Researcher: What is the target, and where is the binder modelled to sit? These are the starting sequences.

Target: MIEYMSVGEVAEYLGLSLNTIKSYDRRGYMPEPDARIGRNFGWSQATIDEWHANRPGRGSRTDLHG

Starting minibinder, 88 residues: QRRYNVLGMSFYIENGSFKLNGPKGDVEIFLKASESVDEFIERAYNAMVRNLPSPPSKKQKKEIKKMLKKFRKEVKKELKKLKKQQQQ

Predicted structure:
Amino acid sequence: MIEYMSVGEVAEYLGLSLNTIKSYDRRGYMPEPDARIGRNFGWSQATIDEWHANRPGRGSRTDLHG
Amino acid sequence: QRRYNVLGMSFYIENGSFKLNGPKGDVEIFLKASESVDEFIERAYNAMVRNLPSPPSKKQKKEIKKMLKKFRKEVKKELKKLKKQQQQ
């Protein structure tokens, strides 16, 4: 039912490359995680949906922005 | 602060983090200021069920729910604390 997506599952869910999401994670661009499963952070679909809808990279401005 | 034990799992909440240790390893669930107590308890329940080596029986599900009912008061305290800190 409700699950926490790993970095790879987030990439698949958003239709982005795994390397793109891994780069986001390394750079701290991901939203705050909802969980940690062992050593890996996890994000709910709701968290990712909200973050994606408000993502600053739309238009590639920085801050508001991107 | 208070630790709970059920079905080979132990758990508690501290500093906005629900911490669970069980047969499938460690899990943390992070309390969000925007959540209700019921929403967080559901996340904790699901994490506990997933940490069991096999899907729980009806009796085992009831046992988990009973423990989480006792735990709700601690979650409410943590949520209140978190909201107060974030609104400062």

Modeller: The target is a helix-turn-helix DNA binding domain protein, or possibly one domain of it. The site includes its strand from Asp34 to Ile37, the flanking loop residues Glu32, Pro33 and Gly38, nearby Phe41 and Thr47, and the N-terminal stretch from Met1 to Tyr4. The binder lays its fourth strand alongside that target strand. All structures and outcomes here are computed predictions, with nothing measured.

Researcher: F30Q replaces the binder's Phe30, on the fourth strand. It packs against the target's Pro33, Asp34, Ala35, Arg36 and Phe41, and its backbone hydrogen bonds to that of Asp34. Does this mutant bind more poorly than the starting design?

Modeller: Yes, it is predicted to bind far more poorly. No reliable pose emerges, so its contacts are unknown. A flexible, polar glutamine probably cannot cover that patch as a broad aromatic ring does.

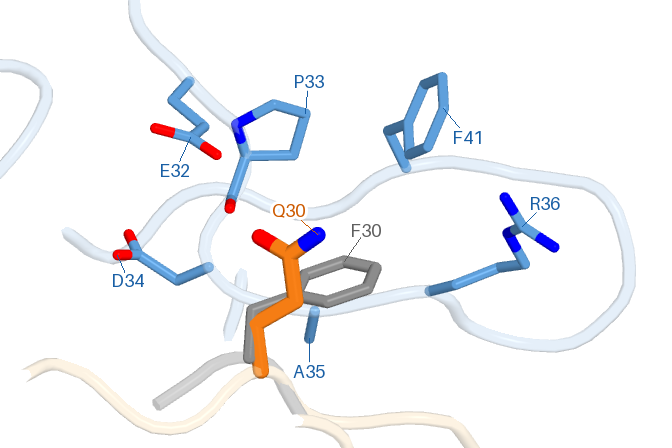
F30Q is shown with the old side chain in gray, the new one in orange, and target Glu32 to Arg36 and Phe41 in blue. Throughout, dashed lines are the polar contacts of just the one model drawn; the text goes by what most predictions agree on, which may be fewer bonds.

Researcher: K76E reverses a charge on the binder's second helix, where Lys76 has no lasting contact with the target. What does it do to affinity?

Modeller: It leaves predicted affinity about the same and is not kept. Glu76 also stays clear of the target, which probably explains why the charge matters little.

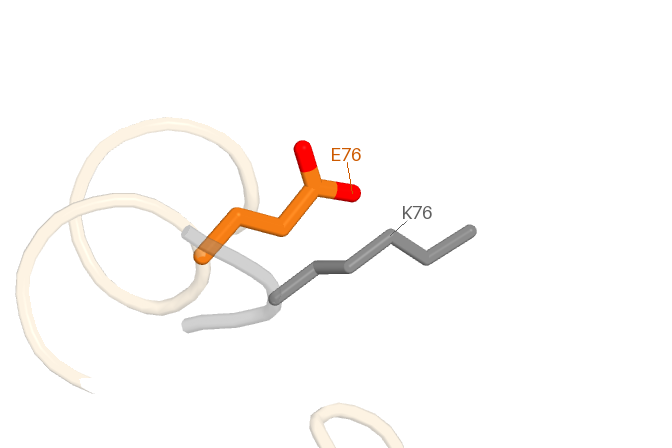
K76E is shown, with no target residue near enough to draw.

Researcher: The binder's Glu28, on the fourth strand, holds target Arg36 through a backbone hydrogen bond, packing and a salt bridge. Is E28R an upgrade over the best design so far?

Modeller: No, it is a large predicted downgrade, with no trustworthy placement on the target. The likely reason is that a positive side chain now faces Arg36, turning attraction into repulsion.

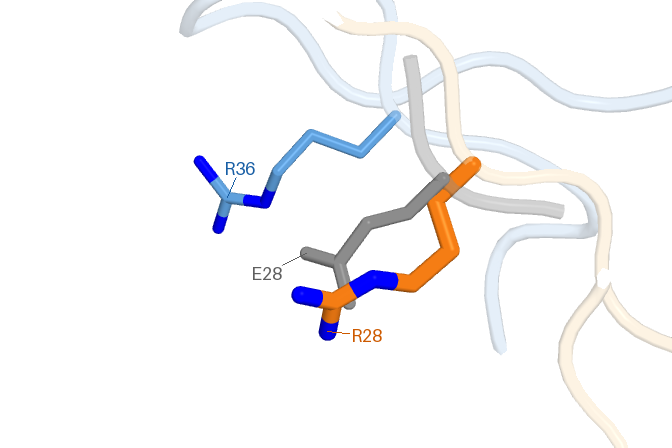
E28R is shown beside target Arg36.

Researcher: E28P puts proline in place of that same partner of Arg36. Does it enhance binding?

Modeller: No, it sharply reduces predicted binding and leaves the pose uncertain. Proline has no backbone NH to donate and fits poorly in a regular strand, so it probably disrupts the pairing with Arg36.

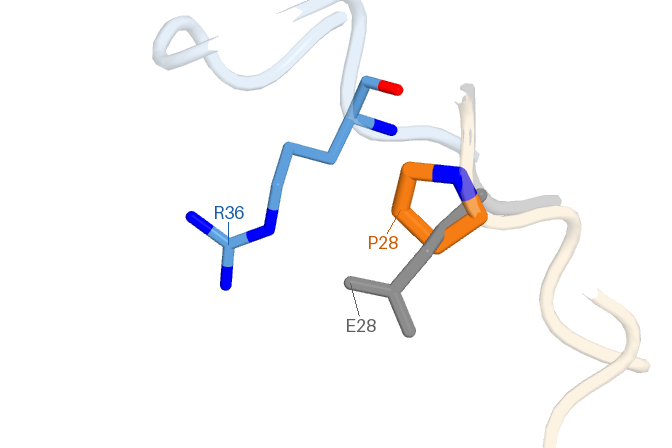
E28P is laid onto the earlier design's pose beside target Arg36.

Researcher: F30P removes the binder's ring from the patch around target Pro33 and Phe41, at the position that pairs with Asp34. Should it be considered a downgrade?

Modeller: Yes, a severe one in the prediction, with no dependable pose. I infer a double cost: the aromatic packing goes, and proline compromises the backbone pairing.

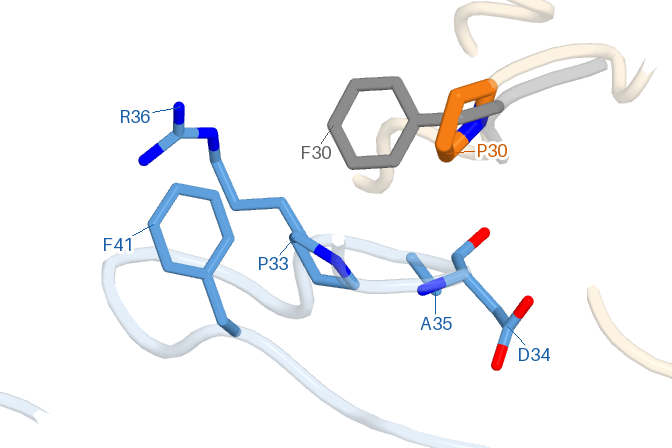
F30P is laid onto the earlier design's pose with target Pro33 to Arg36 and Phe41.

Researcher: F30H offers that same target patch a histidine ring in place of the phenyl ring. How do you rate it for binding?

Modeller: Very harmful, by the prediction, and the mutant cannot be placed with confidence. Histidine is smaller and more polar than phenylalanine, suggesting that this patch needs a larger, more hydrophobic ring.

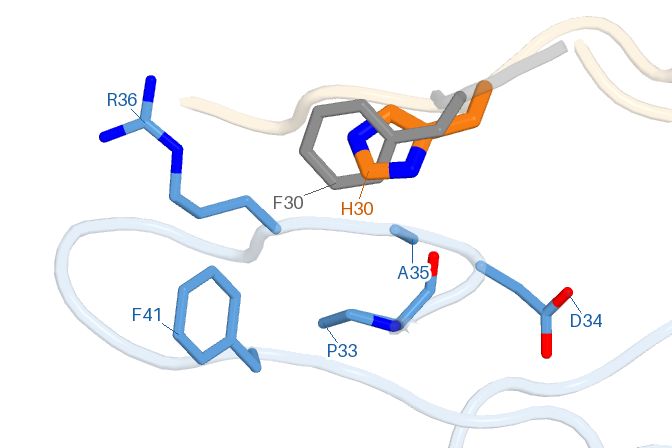
F30H is shown with target Pro33 to Arg36 and Phe41.

Researcher: E28I swaps the binder's salt bridge partner for target Arg36 for a branched hydrophobic residue. Does this mutant bind more poorly than the best design so far?

Modeller: Yes, predicted binding is weaker, though the drop is smaller than with arginine or proline. Its contacts are unresolved. Isoleucine suits a strand, but offers no polar group to Arg36, which may account for the loss.

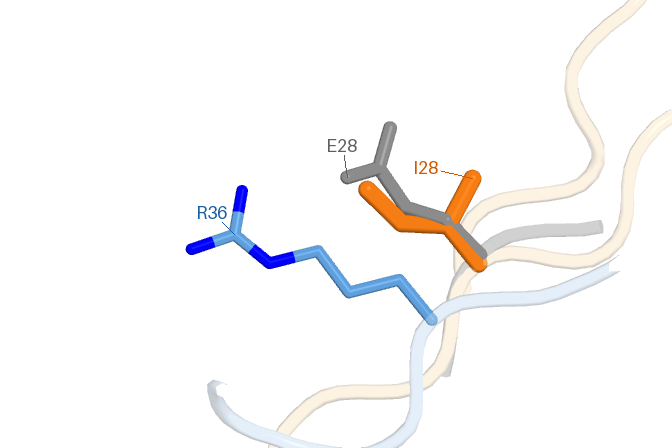
E28I is shown beside target Arg36.

Researcher: E28K puts lysine where the binder's glutamate meets Arg36. What happens to affinity?

Modeller: Computed affinity falls steeply, and no convincing pose appears. As with arginine, repulsion from Arg36 is the likely cause. The starting sequence remains the best design so far.

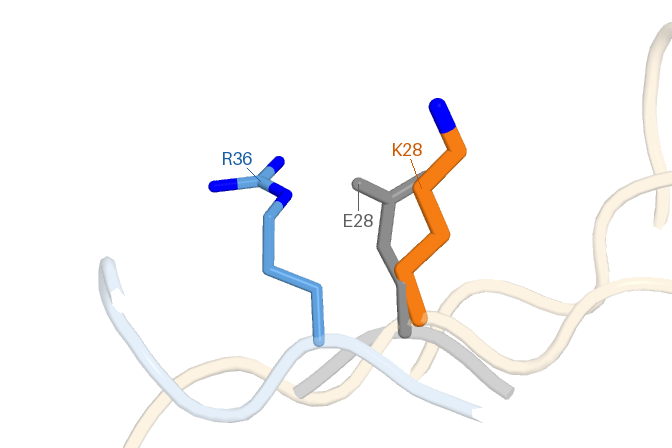
E28K is shown beside target Arg36.

Researcher: One mutant combines E14K, D26Y and I29M. The binder's Glu14, on the second strand, has no regular target contact. On the fourth, Asp26 makes a backbone hydrogen bond with target Gly38, and Ile29 rests against target Tyr4. Is the combination an upgrade?

Modeller: No, it is a major predicted downgrade, without a reliable pose. Tyrosine might crowd the strand pairing, or methionine might fit Tyr4 less well, but the blame cannot be assigned to any one replacement.

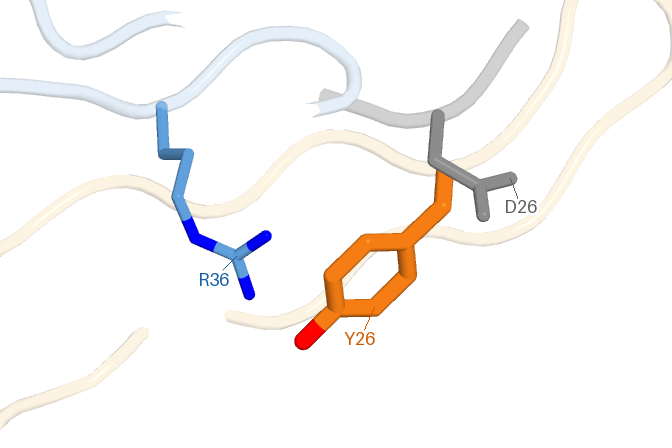
D26Y is shown with target Arg36.

Researcher: Another combines E28Q, I29L and K76E. The binder's Glu28 pairs with target Arg36 and forms a salt bridge to it, Ile29 touches target Tyr4, and Lys76 lies off the interface. Does this mutant enhance binding?

Modeller: Yes, it enhances predicted binding, and all three replacements are carried forward. Gln28 keeps the backbone bond and packing with Arg36 but loses the salt bridge. Leu29 still meets Tyr4, and Glu76 remains out of contact. The binder's Arg50 also loses a salt bridge to target Glu3.

A negative charge at position 28 therefore looks dispensable, perhaps because glutamine preserves glutamate's reach and polarity. K76E alone is neutral, which points toward the strand replacements, but neither is isolated and the contacts do not explain the gain.

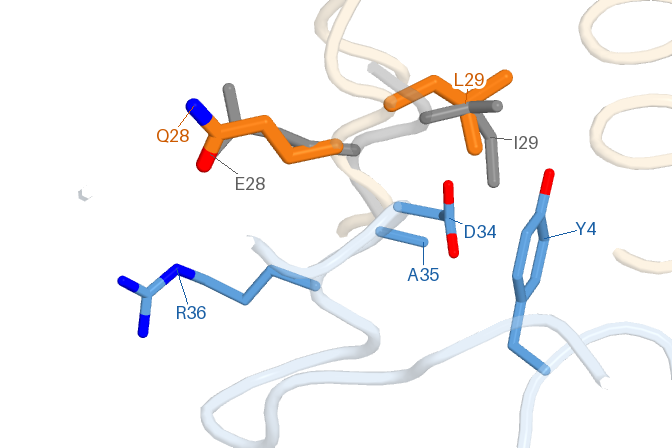
E28Q and I29L are shown with target Tyr4, Asp34, Ala35 and Arg36.

Researcher: K32L changes a binder loop residue. Lys32 lies against target Asp34, forms a salt bridge with it, and hydrogen bonds to target Thr47. Is this a downgrade from the best design so far?

Modeller: Yes, the prediction is a large downgrade, with the binder's position left in doubt. Leucine's side chain can make neither polar interaction, so the charged tip of lysine probably helps anchor this loop.

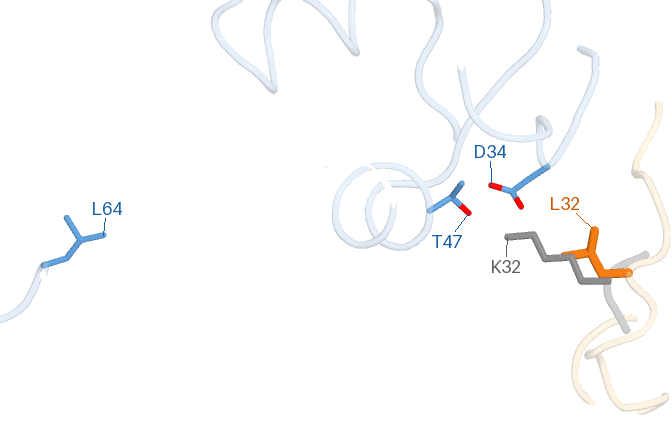
K32L is shown with target Asp34, Thr47 and Leu64.

Researcher: F30Y adds a hydroxyl to the binder's ring that covers target Pro33 to Arg36 and Phe41. Rate it for binding.

Modeller: Neutral, most likely: predicted binding is comparable, and Phe30 stays. Tyr30 keeps the backbone bond to Asp34 and the packing from Pro33 to Arg36, though not the Phe41 contact. Set against glutamine, proline and histidine, this suggests that a six-membered aromatic ring is what matters.

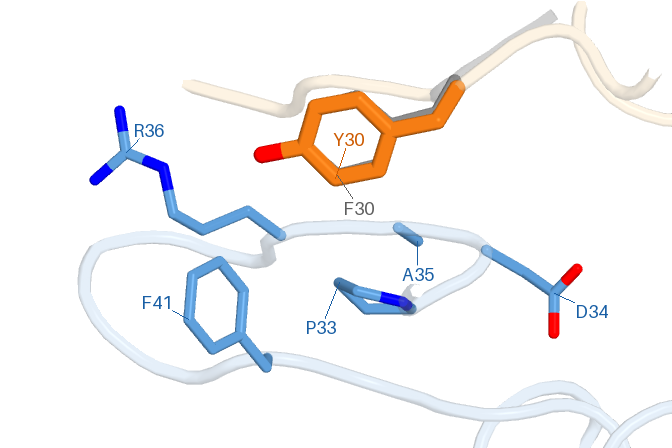
F30Y is shown with target Pro33 to Arg36 and Phe41.

Researcher: Q28P replaces the binder's glutamine, which leans on target Arg36 and pairs with its backbone. Does this mutant bind more poorly than the best design so far?

Modeller: Yes, far more poorly as modelled, and no clear pose emerges. With no salt bridge to lose here, the result strengthens the inference that proline spoils the strand pairing.

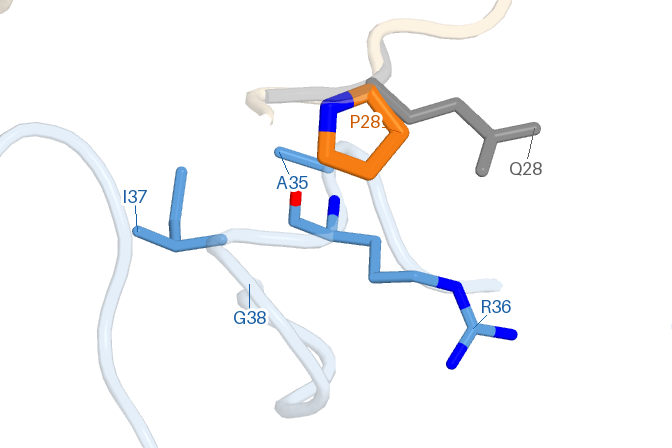
Q28P is laid onto the earlier design's pose with target Ala35 to Gly38.

Researcher: L29F enlarges the binder's strand residue that sits against target Tyr4. What does that do to affinity?

Modeller: It greatly reduces predicted affinity, and the new contacts cannot be read reliably. Isoleucine and leucine both fit here, so the rigid phenyl ring may be too bulky for the space beside Tyr4.

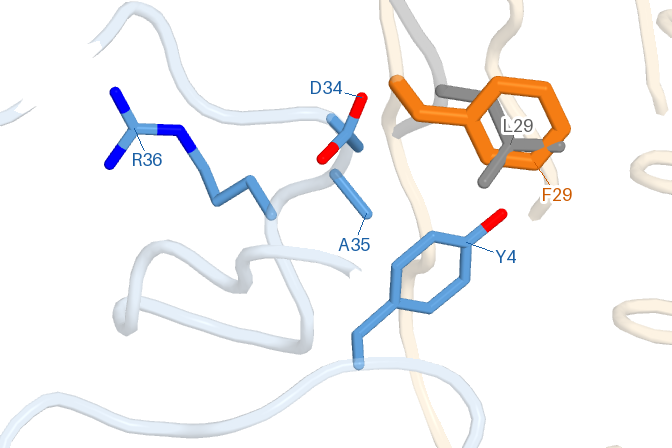
L29F is laid onto the earlier design's pose with target Tyr4, Asp34, Ala35 and Arg36.

Researcher: F71I is on the binder's second helix, where Phe71 has no persistent target contact. Is it an upgrade?

Modeller: Yes, it is a predicted upgrade and is carried forward. Ile71 does not engage the target either, but the salt bridge from binder Arg50 to target Glu3 returns. The smaller side chain may adjust the binder's own packing and so position the first helix better, though the contacts do not establish that.

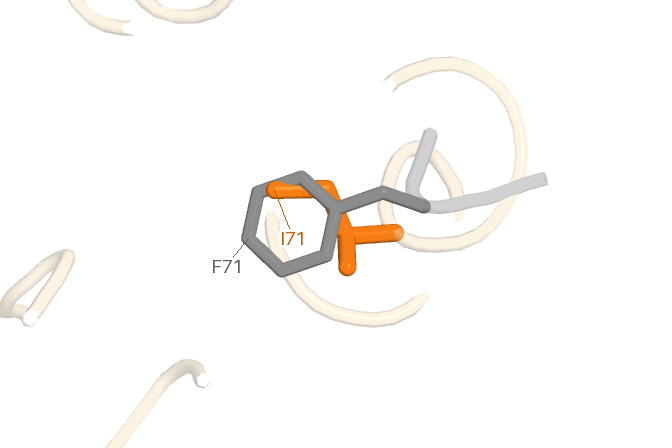
F71I is shown, with no target residue near enough to draw.

Researcher: E35V replaces a binder loop glutamate that also lacks a steady target contact. Does it enhance binding?

Modeller: Yes, modelled binding improves, and Val35 is kept, although it makes no lasting contact itself. Elsewhere, binder Lys32 now packs against target Glu32, and binder Arg43 gains a salt bridge to target Asp34. In exchange, the binder's Val27 and Gln28 stop packing against target Ile37 and Arg36 respectively, and Arg43 loses a hydrogen bond to target Tyr4. The effect looks indirect, perhaps through a shift in the loop.

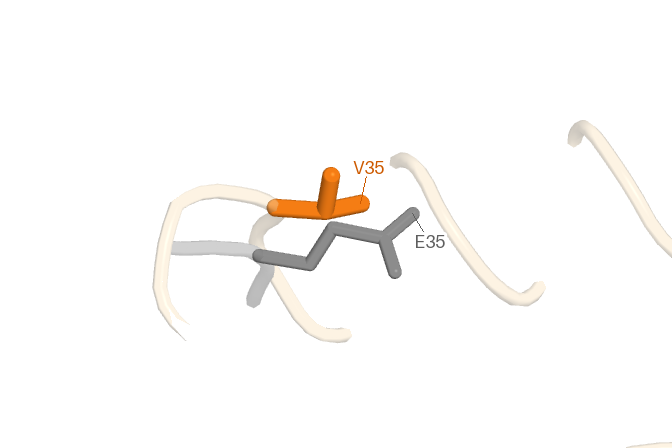
E35V is shown, with no target residue near enough to draw.

Researcher: N46T is on the binder's first helix, where Asn46 only grazes target Glu3. Should it count as a downgrade?

Modeller: No, it is a predicted upgrade and joins the best design so far. Thr46 packs against target Met1 and Ile2. The binder's Arg43 gains packing with Ile2 and its Arg50 with Met1, while Gln28 settles back against target Arg36. Threonine's methyl group probably suits the hydrophobic N-terminal residues better than asparagine's amide does.

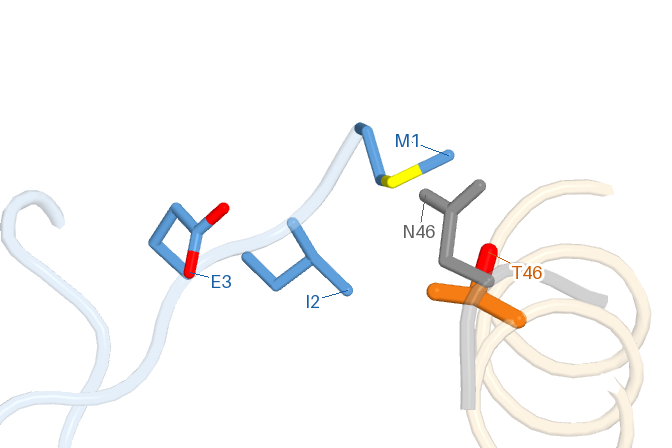
N46T is shown with target Met1, Ile2 and Glu3.

Researcher: Consider Q28D, R43V and R50H together. The binder's Gln28 packs against target Arg36 and hydrogen bonds to it, in addition to their backbone pairing. On the first helix, Arg43 touches target Ile2 and forms a salt bridge with Asp34. Arg50 touches target Met1, hydrogen bonds to the Ile2 backbone and forms a salt bridge with Glu3. How do you rate this mutant?

Modeller: Very harmful to predicted binding, so it is not kept. Asp28 retains the backbone bond and forms a salt bridge with Arg36, but no longer packs against it. Val43 keeps only the Ile2 contact, and His50 has no stable contact. The binder's Leu29 and Phe30 also lose touch with target Ala35 and Phe41 respectively. Losing the arginines' salt bridges plausibly outweighs the new one, but the three effects cannot be separated.

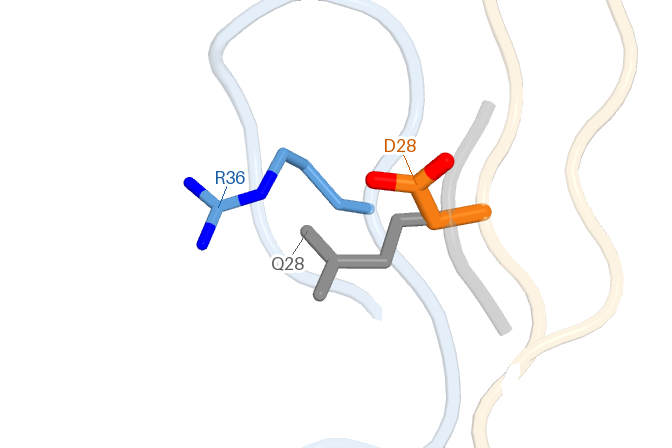
Q28D is shown beside target Arg36.

Researcher: Which design is best overall?

Modeller: The one carrying E28Q, I29L, E35V, N46T, F71I and K76E. It is predicted to bind far better than the starting design, and its interface is modelled with confidence.

Final sequence: QRRYNVLGMSFYIENGSFKLNGPKGDVQLFLKASVSVDEFIERAYTAMVRNLPSPPSKKQKKEIKKMLKKIRKEVEKELKKLKKQQQQ

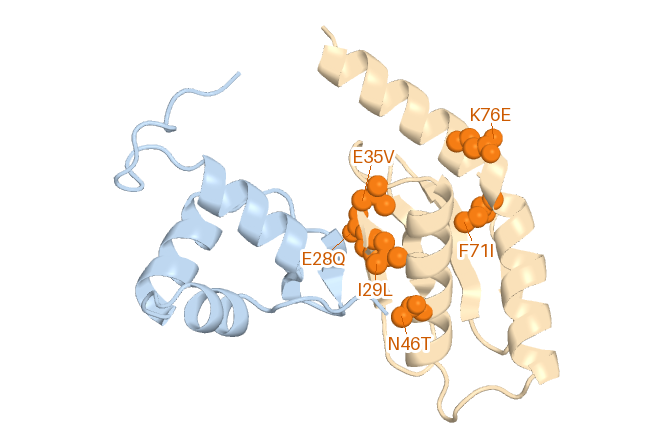
The final complex is shown with the target in pale blue, the binder in pale orange, and the side chains that differ from the start as orange spheres.

Researcher: What does this target want from a binder?

Modeller: The predictions favor a strand whose backbone pairs with target Gly38, Arg36 and Asp34 through binder positions 26, 28 and 30. Along it, they favor glutamine or glutamate at 28 facing Arg36, leucine or isoleucine at 29 against Tyr4, and phenylalanine or tyrosine at 30 over Pro33 to Arg36.

Around that strand, they favor positive side chains for the target's acids: Lys32 for Asp34 and, on less direct evidence, Arg43 for Asp34 and Arg50 for Glu3. Threonine at 46 suits the target's Met1 and Ile2, while the binder's Val35 and Ile71 appear to help indirectly.

They disfavor proline at 28 or 30, a positive charge or isoleucine at 28, phenylalanine at 29, smaller polar side chains at 30, and leucine in place of the lysine at 32.